# Shaping a minibinder for a CopG family regulator

A tryptophan sits on the last helix of our target, a CopG family transcriptional regulator from Alphaproteobacteria, among greasy and acidic side chains. A short loop joins this helix to the preceding one, and a 69-residue, three-helix minibinder is modelled against both.

Target sequence: MTTITLPKDLEDWARAEVAAGRAADVSGLIAEIVREHRAVYASHKALVEEAYRSVERGEAISEEDFDAEVDGWIAEDRAATK

Starting binder: ELSYYFLAPLRREFSSALEKASDDKEERKRVYEAARNAIAIALRKSRDRDARRAAVRFYRSIKRRYLSQ

Here is the predicted structure of the unmutated complex.
């Protein structure tokens, strides 16, 4: 079993989350945050690796196609903001 | 959740890789193309407008850095 001492500012924050009802206890809150971070980190690595493999396979989106997609989204975003 | 956890480290990853490629034109192209692929995935999957704006800004930044050399 491993125990961890949180710095006061983090402990105060975590206790406030529990007091607000957004978590059952501090230990559970921290464990869930760590699990989520590990999942996001793994997903980040997988995305980067797949991006390079796609280039190696000759399957990368062309600059022309992606520039057009970006331009289209920018126009859409401007129209939505009025 | 993809948008807010991926953008900063993704930007850091590809900006660092582009800098490390230095004058190796093949590696620079490889890094730029990979960055474009990764940004395309993030942009297409994001449902958050702020995250999509950040992805577009990142794309424009990395493209400018790639073309400047």
């Amino acid at each position: 079993m491993t125990t961890i001492t949180l710095p006061k500012d983090l402990e105060d924050w975590a206790r406030a989350e529990v007091a607000a009802g957004r978590a059952a206890d501090v230990s559970g809150l921290i464990a869930e945050i760590v699990r989520e971070h590990r999942a996001v980190y793994a997903s980040h690595k997988a995305l980067v690796e797949e991006a390079y493999r796609s280039v190696e396979r000759g399957e990368a989106i062309s600059e022309e196609d992606f520039d057009a997609e970006v331009d289209g989204w920018i126009a859409e975003d401007r129209a939505a903001t009025k | 959740e993809l948008s807010y956890y991926f953008l900063a480290p993704l930007r850091r990853e590809f900006s660092s890789a582009l800098e490390k490629a230095s004058d190796d034109k093949e590696e620079r192209k490889r890094v730029y193309e990979a960055a474009r692929n990764a940004i395309a995935i993030a942009l297409r999957k994001s449902r958050d407008r702020d995250a999509r704006r950040a992805a577009v800004r990142f794309y424009r930044s990395i493209k400018r850095r790639y073309l400047s050399q």

All structures and outcomes here come from a computer model and have not been checked by experiment. Each round mutates the incumbent, the leading binder at that point, and is compared with it.

## Round 1: What does Arg60Phe do?

Arg60, on the binder's third helix, only grazes target Ile74.

Result: The predicted binding is essentially unchanged, and the incumbent stays. Phenylalanine lies against target Val70 and Ile74, but the extra greasy contact brings no evident benefit.

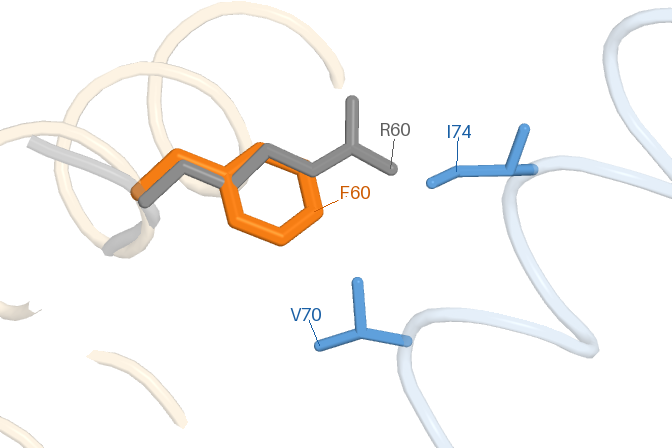
Arg60Phe beside target Val70 and Ile74, with the old side chain gray, the new one orange and target residues blue. Each close-up shows one of several predicted models, with close polar atoms joined by dashes; the description keeps to bonds found in a majority of the models.

## Round 2: How does Arg30Tyr/Arg36Tyr/Arg49Phe/Tyr59Leu fare?

Binder Arg30 touches target Tyr52, Arg36 hydrogen-bonds to the target's Ile61 backbone, Arg49 forms a salt bridge with target Asp77, and Tyr59 hydrogen-bonds to target Asp67.

Result: This variant comes out far behind in the prediction. Tyr36 keeps the backbone bond and Tyr30 gains a bond to target Glu56, but the links to Asp77 and Asp67 disappear. Losing these partners for the target's acids may be the cost.

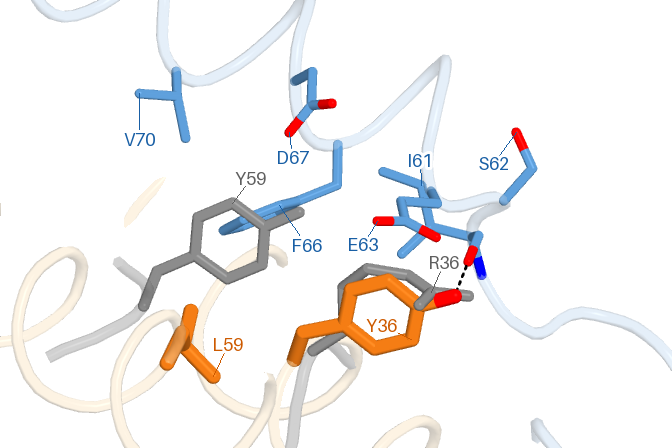
Arg36Tyr and Tyr59Leu with target Ile61, Glu63, Phe66 and Asp67.

## Round 3: What happens with Ile41Tyr?

Ile41, on the binder's second helix, rests against target Leu47.

Result: The mutation is predicted to be tolerated, without displacing the incumbent. Tyrosine meets the same leucine, suggesting room for a ring but no reward for it.

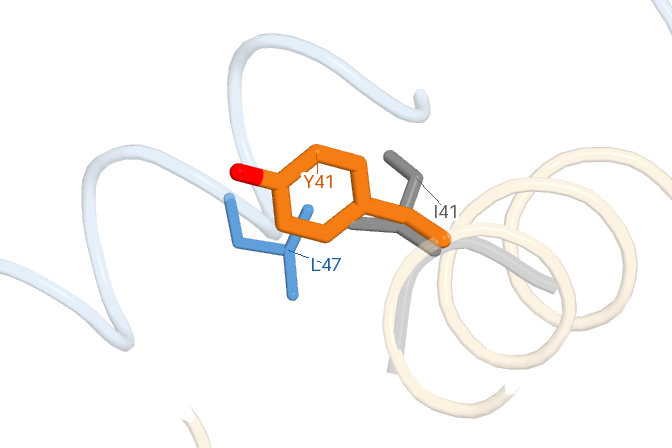
Ile41Tyr next to target Leu47.

## Round 4: What about Phe6Val/Ala34Tyr/Asn37Leu/Arg53Pro?

Binder Phe6 covers target Ser43, His44 and Leu47, and Ala34 sits against target Ala51 and Tyr52. Binder Asn37 hydrogen-bonds to target Ser54 and nearby backbone, while Arg53 pairs with target Asp77.

Result: The modelled interaction gets much weaker. Leucine cannot make the asparagine's bonds, proline gives up the salt bridge and may strain its helix, and bulky Tyr34 may crowd binder Phe14 and Arg30 off target Tyr52. The blame cannot be apportioned.

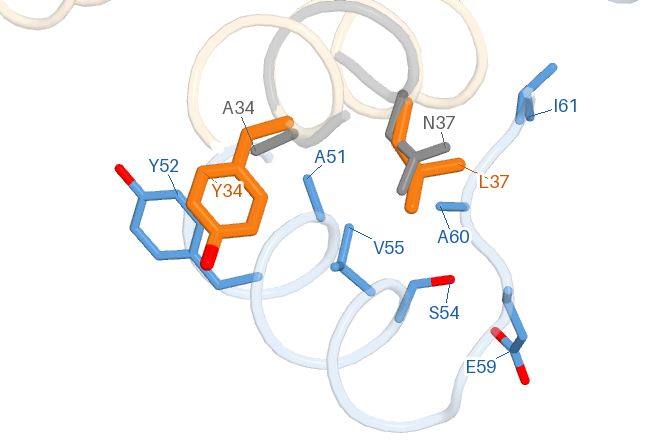
Asn37Leu and Ala34Tyr among target Ala51, Tyr52, Ser54 and Ile61.

## Round 5: What does Phe6Val do alone?

Phe6, on the binder's first helix, lies across target Ser43, His44 and Leu47.

Result: This design is predicted to bind more tightly and becomes the incumbent. Valine merely brushes Leu47, but binder Glu13 gains a hydrogen bond to His44 and binder Ile39 reaches target Trp73. Perhaps removing the ring lets the helices settle better.

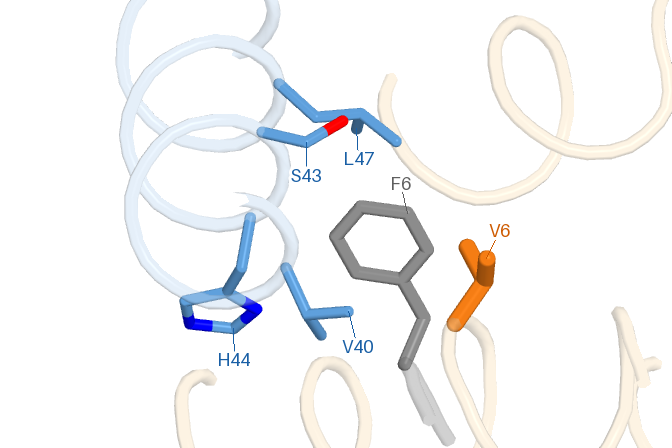
Phe6Val facing target Val40, Ser43, His44 and Leu47.

## Round 6: How does Val6Tyr/Tyr32Asn/Ile39Trp/Arg52Asp compare?

Binder Val6 skims target Leu47, Tyr32 hydrogen-bonds to target Glu63, Ile39 touches target Phe66 and Trp73, and Arg52 pairs with target Glu76.

Result: The predicted effect is strongly negative. Tyr6 returns a ring to target His44, Asn32 loses steady contact, and Trp39 misses Trp73. Asp52 replaces a salt bridge with a charge that this acidic helix probably repels.

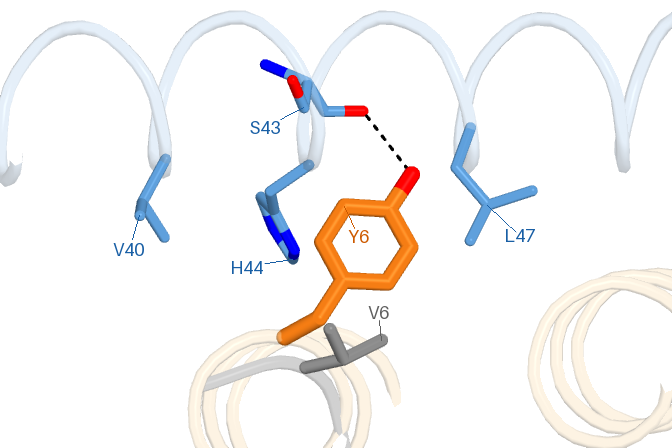
Val6Tyr near target Ser43, His44 and Leu47.

## Round 7: What comes of Ala17Arg?

Ala17, on the binder's first helix, hardly reaches target Tyr52.

Result: The prediction stays level, so the mutation is not kept. Arginine's long side chain lies against the tyrosine ring, apparently too little to matter alone.

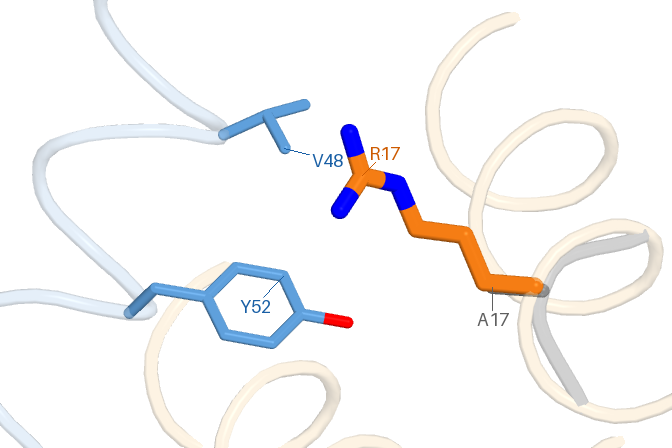
Ala17Arg with target Val48 and Tyr52.

## Round 8: What does Glu13Ala/Arg36Ser/Ala40Ser/Arg52Asn change?

Binder Glu13 bonds to target His44, Arg36 to the target's Ile61 backbone, and Arg52 to target Glu76. Binder Ala40 lightly touches target Phe66.

Result: The combination is predicted to be very damaging, and the model cannot place the binder reliably. Shortening several bonding side chains plausibly removes too much support, but there are no dependable contacts to inspect.

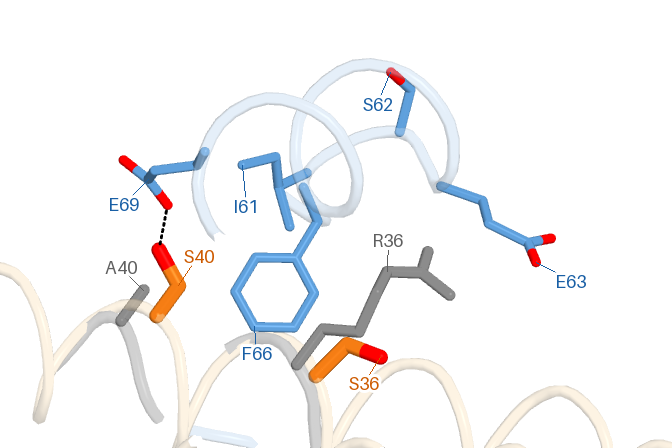
Arg36Ser and Ala40Ser with target Ile61, Glu63 and Phe66.

## Round 9: What is the effect of Val56Thr?

Val56, on the binder's third helix, nestles against target Val70 and Ile74.

Result: The modelled interaction holds steady, and the incumbent remains. Threonine keeps both contacts, probably because it shares valine's branched shape.

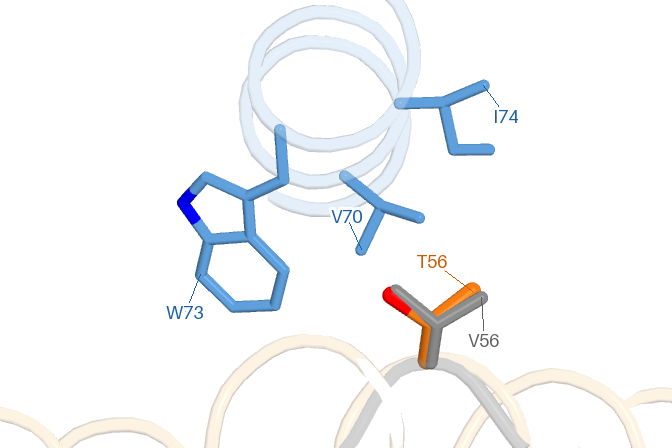
Val56Thr beside target Val70, Trp73 and Ile74.

## Round 10: How does Glu1Pro/Ala17Arg/Glu33Gln/Ala55Gly fare?

Binder Glu1 has no lasting target contact, Ala17 grazes target Tyr52, Glu33 touches target Val55, and Ala55 skims target Trp73.

Result: The variant comes out ahead in the prediction, and the new incumbent carries all four mutations. Arg17 meets Tyr52, Gln33 also reaches target Ala60, and binder Asn37 gains a bond to the target's Glu59 backbone. Pro1 and Gly55 make no steady contact. Shedding negative charge may suit this acidic site, but no single mutation can be credited.

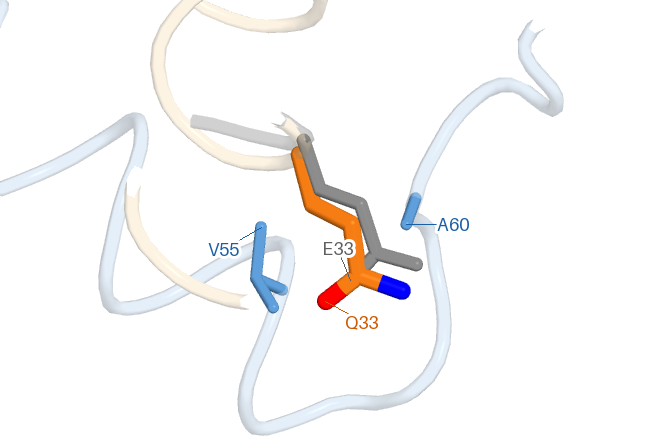
Glu33Gln next to target Val55 and Ala60.

## Round 11: What happens with Glu13Thr?

Binder Glu13 now leans on target Val48, having lost its bond to target His44.

Result: Predicted binding is much the same, so glutamate stays. Threonine trades the Val48 contact for a hydrogen bond to His44, seemingly an even exchange.

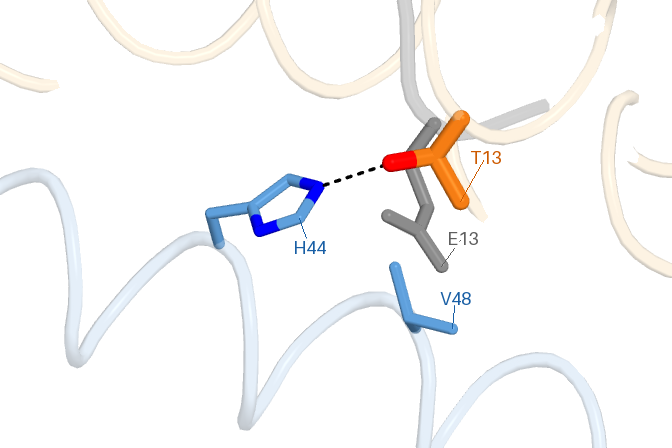
Glu13Thr with target His44 and Val48.

## Round 12: What about Tyr5Trp/Arg12Leu/Tyr32Ala/Ala42Tyr?

Binder Tyr5 touches target Val40, Tyr32 lies against target Glu63, and Ala42 brushes target Leu47. Binder Arg12 has no regular partner.

Result: This design is predicted to bind more weakly. Trp5, Leu12 and Tyr42 find no new partners, while Ala32 lets go of Glu63 and binder Ile39 leaves target Trp73. The added bulk apparently fails to offset the losses.

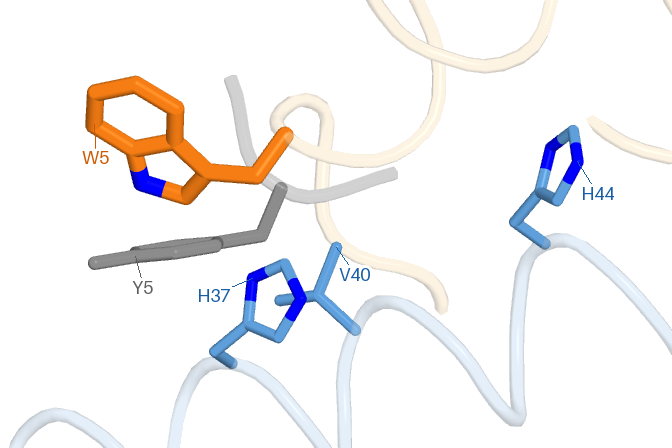
Tyr5Trp near target His37, Val40 and His44.

## Round 13: How does Arg17Glu/Arg30Glu/Gln33Ala/Tyr59Phe compare?

Binder Arg17 and Arg30 both touch target Tyr52, and Gln33 spans target Val55 and Ala60. Binder Tyr59 rests on target Phe66 and Val70 while bonding to target Asp67.

Result: The design falls far behind in the prediction. Both glutamates draw back from Tyr52, Ala33 loses Ala60, and Phe59, lacking a hydroxyl, retains only Phe66. Added negative charge and the lost hydrogen bond are both plausible causes.

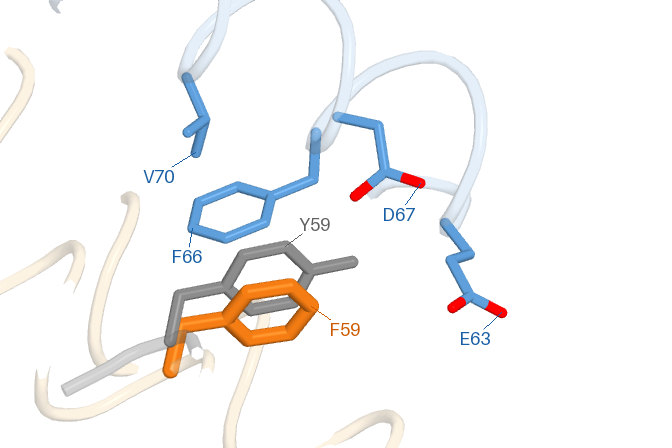
Tyr59Phe with target Phe66, Asp67 and Val70.

## Round 14: What comes of Tyr5Phe/Glu13Asp/Arg17Ser/Tyr32His?

These binder residues touch target Val40, Val48, Tyr52 and Glu63, respectively.

Result: Much weaker binding is predicted. Phe5 loses steady contact, Asp13 shifts to target His44, and Ser17 and His32 only graze their partners. Several small losses of reach may add up.

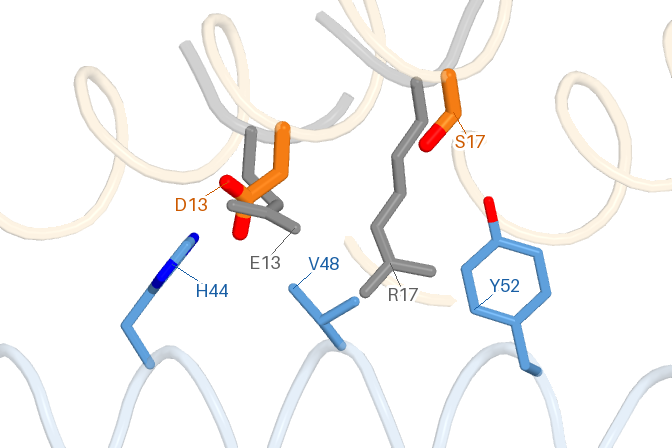
Glu13Asp and Arg17Ser facing target His44, Val48 and Tyr52.

## Round 15: What does Arg44Leu do?

Arg44, in the loop after the binder's second helix, forms a salt bridge with target Glu69.

Result: The mutation is predicted to be severely damaging. Leucine touches target Phe66 instead, and binder contacts with target Ser62, Glu59 and Trp73 fade. With only one residue changed, the lost charge pair is the likeliest explanation.

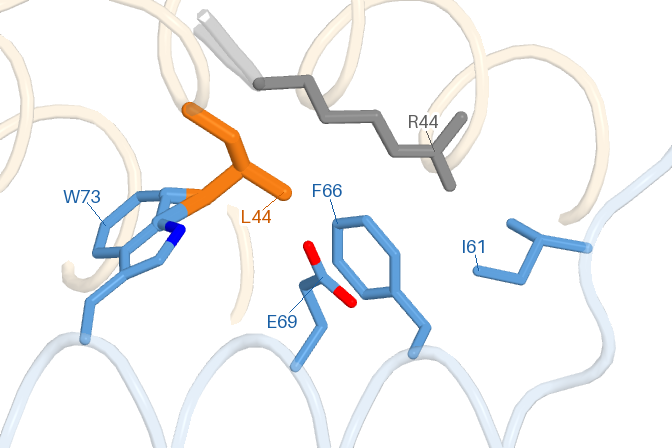
Arg44Leu near target Phe66, Glu69 and Trp73.

## Round 16: What is the effect of Pro9Ser?

Pro9, on the binder's first helix, sits against target His44.

Result: The predicted effect is neutral, and proline is retained. Serine keeps the contact and adds a hydrogen bond, which may be worth little where water can compete for it.

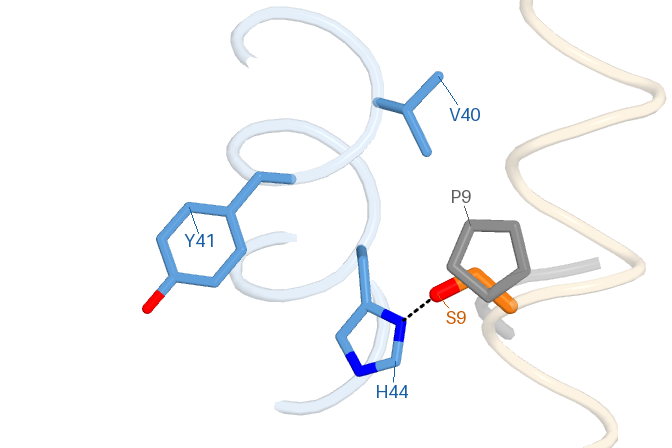
Pro9Ser beside target Val40, Tyr41 and His44.

## Round 17: How does Val31Phe/Arg36His/Ile41Ala/Arg49His fare?

Binder Val31 brushes target Tyr52, Arg36 bonds to the target's Ile61 backbone, Ile41 touches target Leu47 and Glu50, and Arg49 bonds to target Asp77 and Thr81.

Result: The modelled interaction is far weaker, with no trustworthy arrangement of the complex. Histidine is shorter than arginine and mostly uncharged, so it may fail at both positions, though that remains a guess.

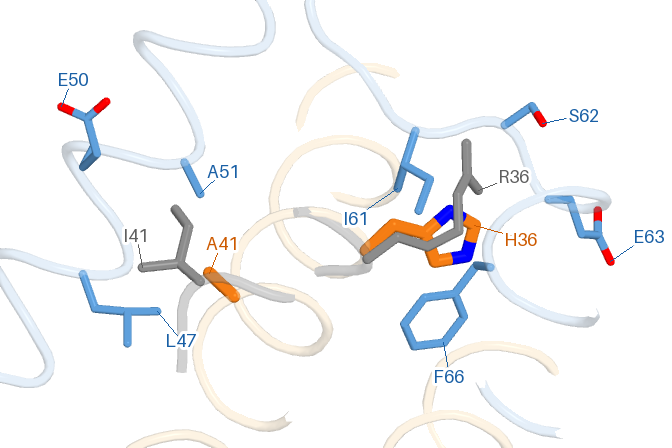
Arg36His and Ile41Ala with target Leu47, Glu50, Ile61 and Phe66.

## What the target wants

The best design is the round 10 incumbent, carrying Glu1Pro/Phe6Val/Ala17Arg/Glu33Gln/Ala55Gly. It comes out ahead of the start in the prediction, with a confidently modelled interface.

Final binder: PLSYYVLAPLRREFSSRLEKASDDKEERKRVYQAARNAIAIALRKSRDRDARRAGVRFYRSIKRRYLSQ

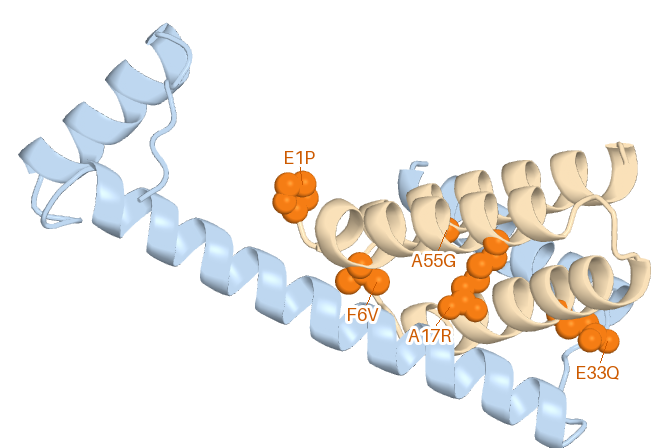
The final complex, with the target pale blue, the binder pale orange and side chains that differ from the start as orange spheres.

The predictions favor positive charge facing the target's acidic last helix. Binder Arg44, paired with target Glu69, has the clearest support. Binder Arg49, Arg52, Arg53 and Lys63 also form salt bridges there, though none was tested alone.

They also favor hydrogen-bonding side chains in the middle of the site: binder Arg36 and Asn37 against the target's loop backbone, and Tyr59 against target Asp67. Every variant replacing one of these falls far behind, always alongside other mutations.

Around these bonds, binder Phe14, Arg17, Arg30 and the small Ala34 surround target Tyr52, while greasy Ile39 and Val56 cover target Phe66, Val70, Trp73 and Ile74. Valine is preferred to phenylalanine at binder position 6, and positions 9, 13, 41, 56 and 60 each tolerate a substitution.

The predictions argue against adding acids opposite this site, shortening the bonding side chains, or trading a salt bridge for a greasy contact.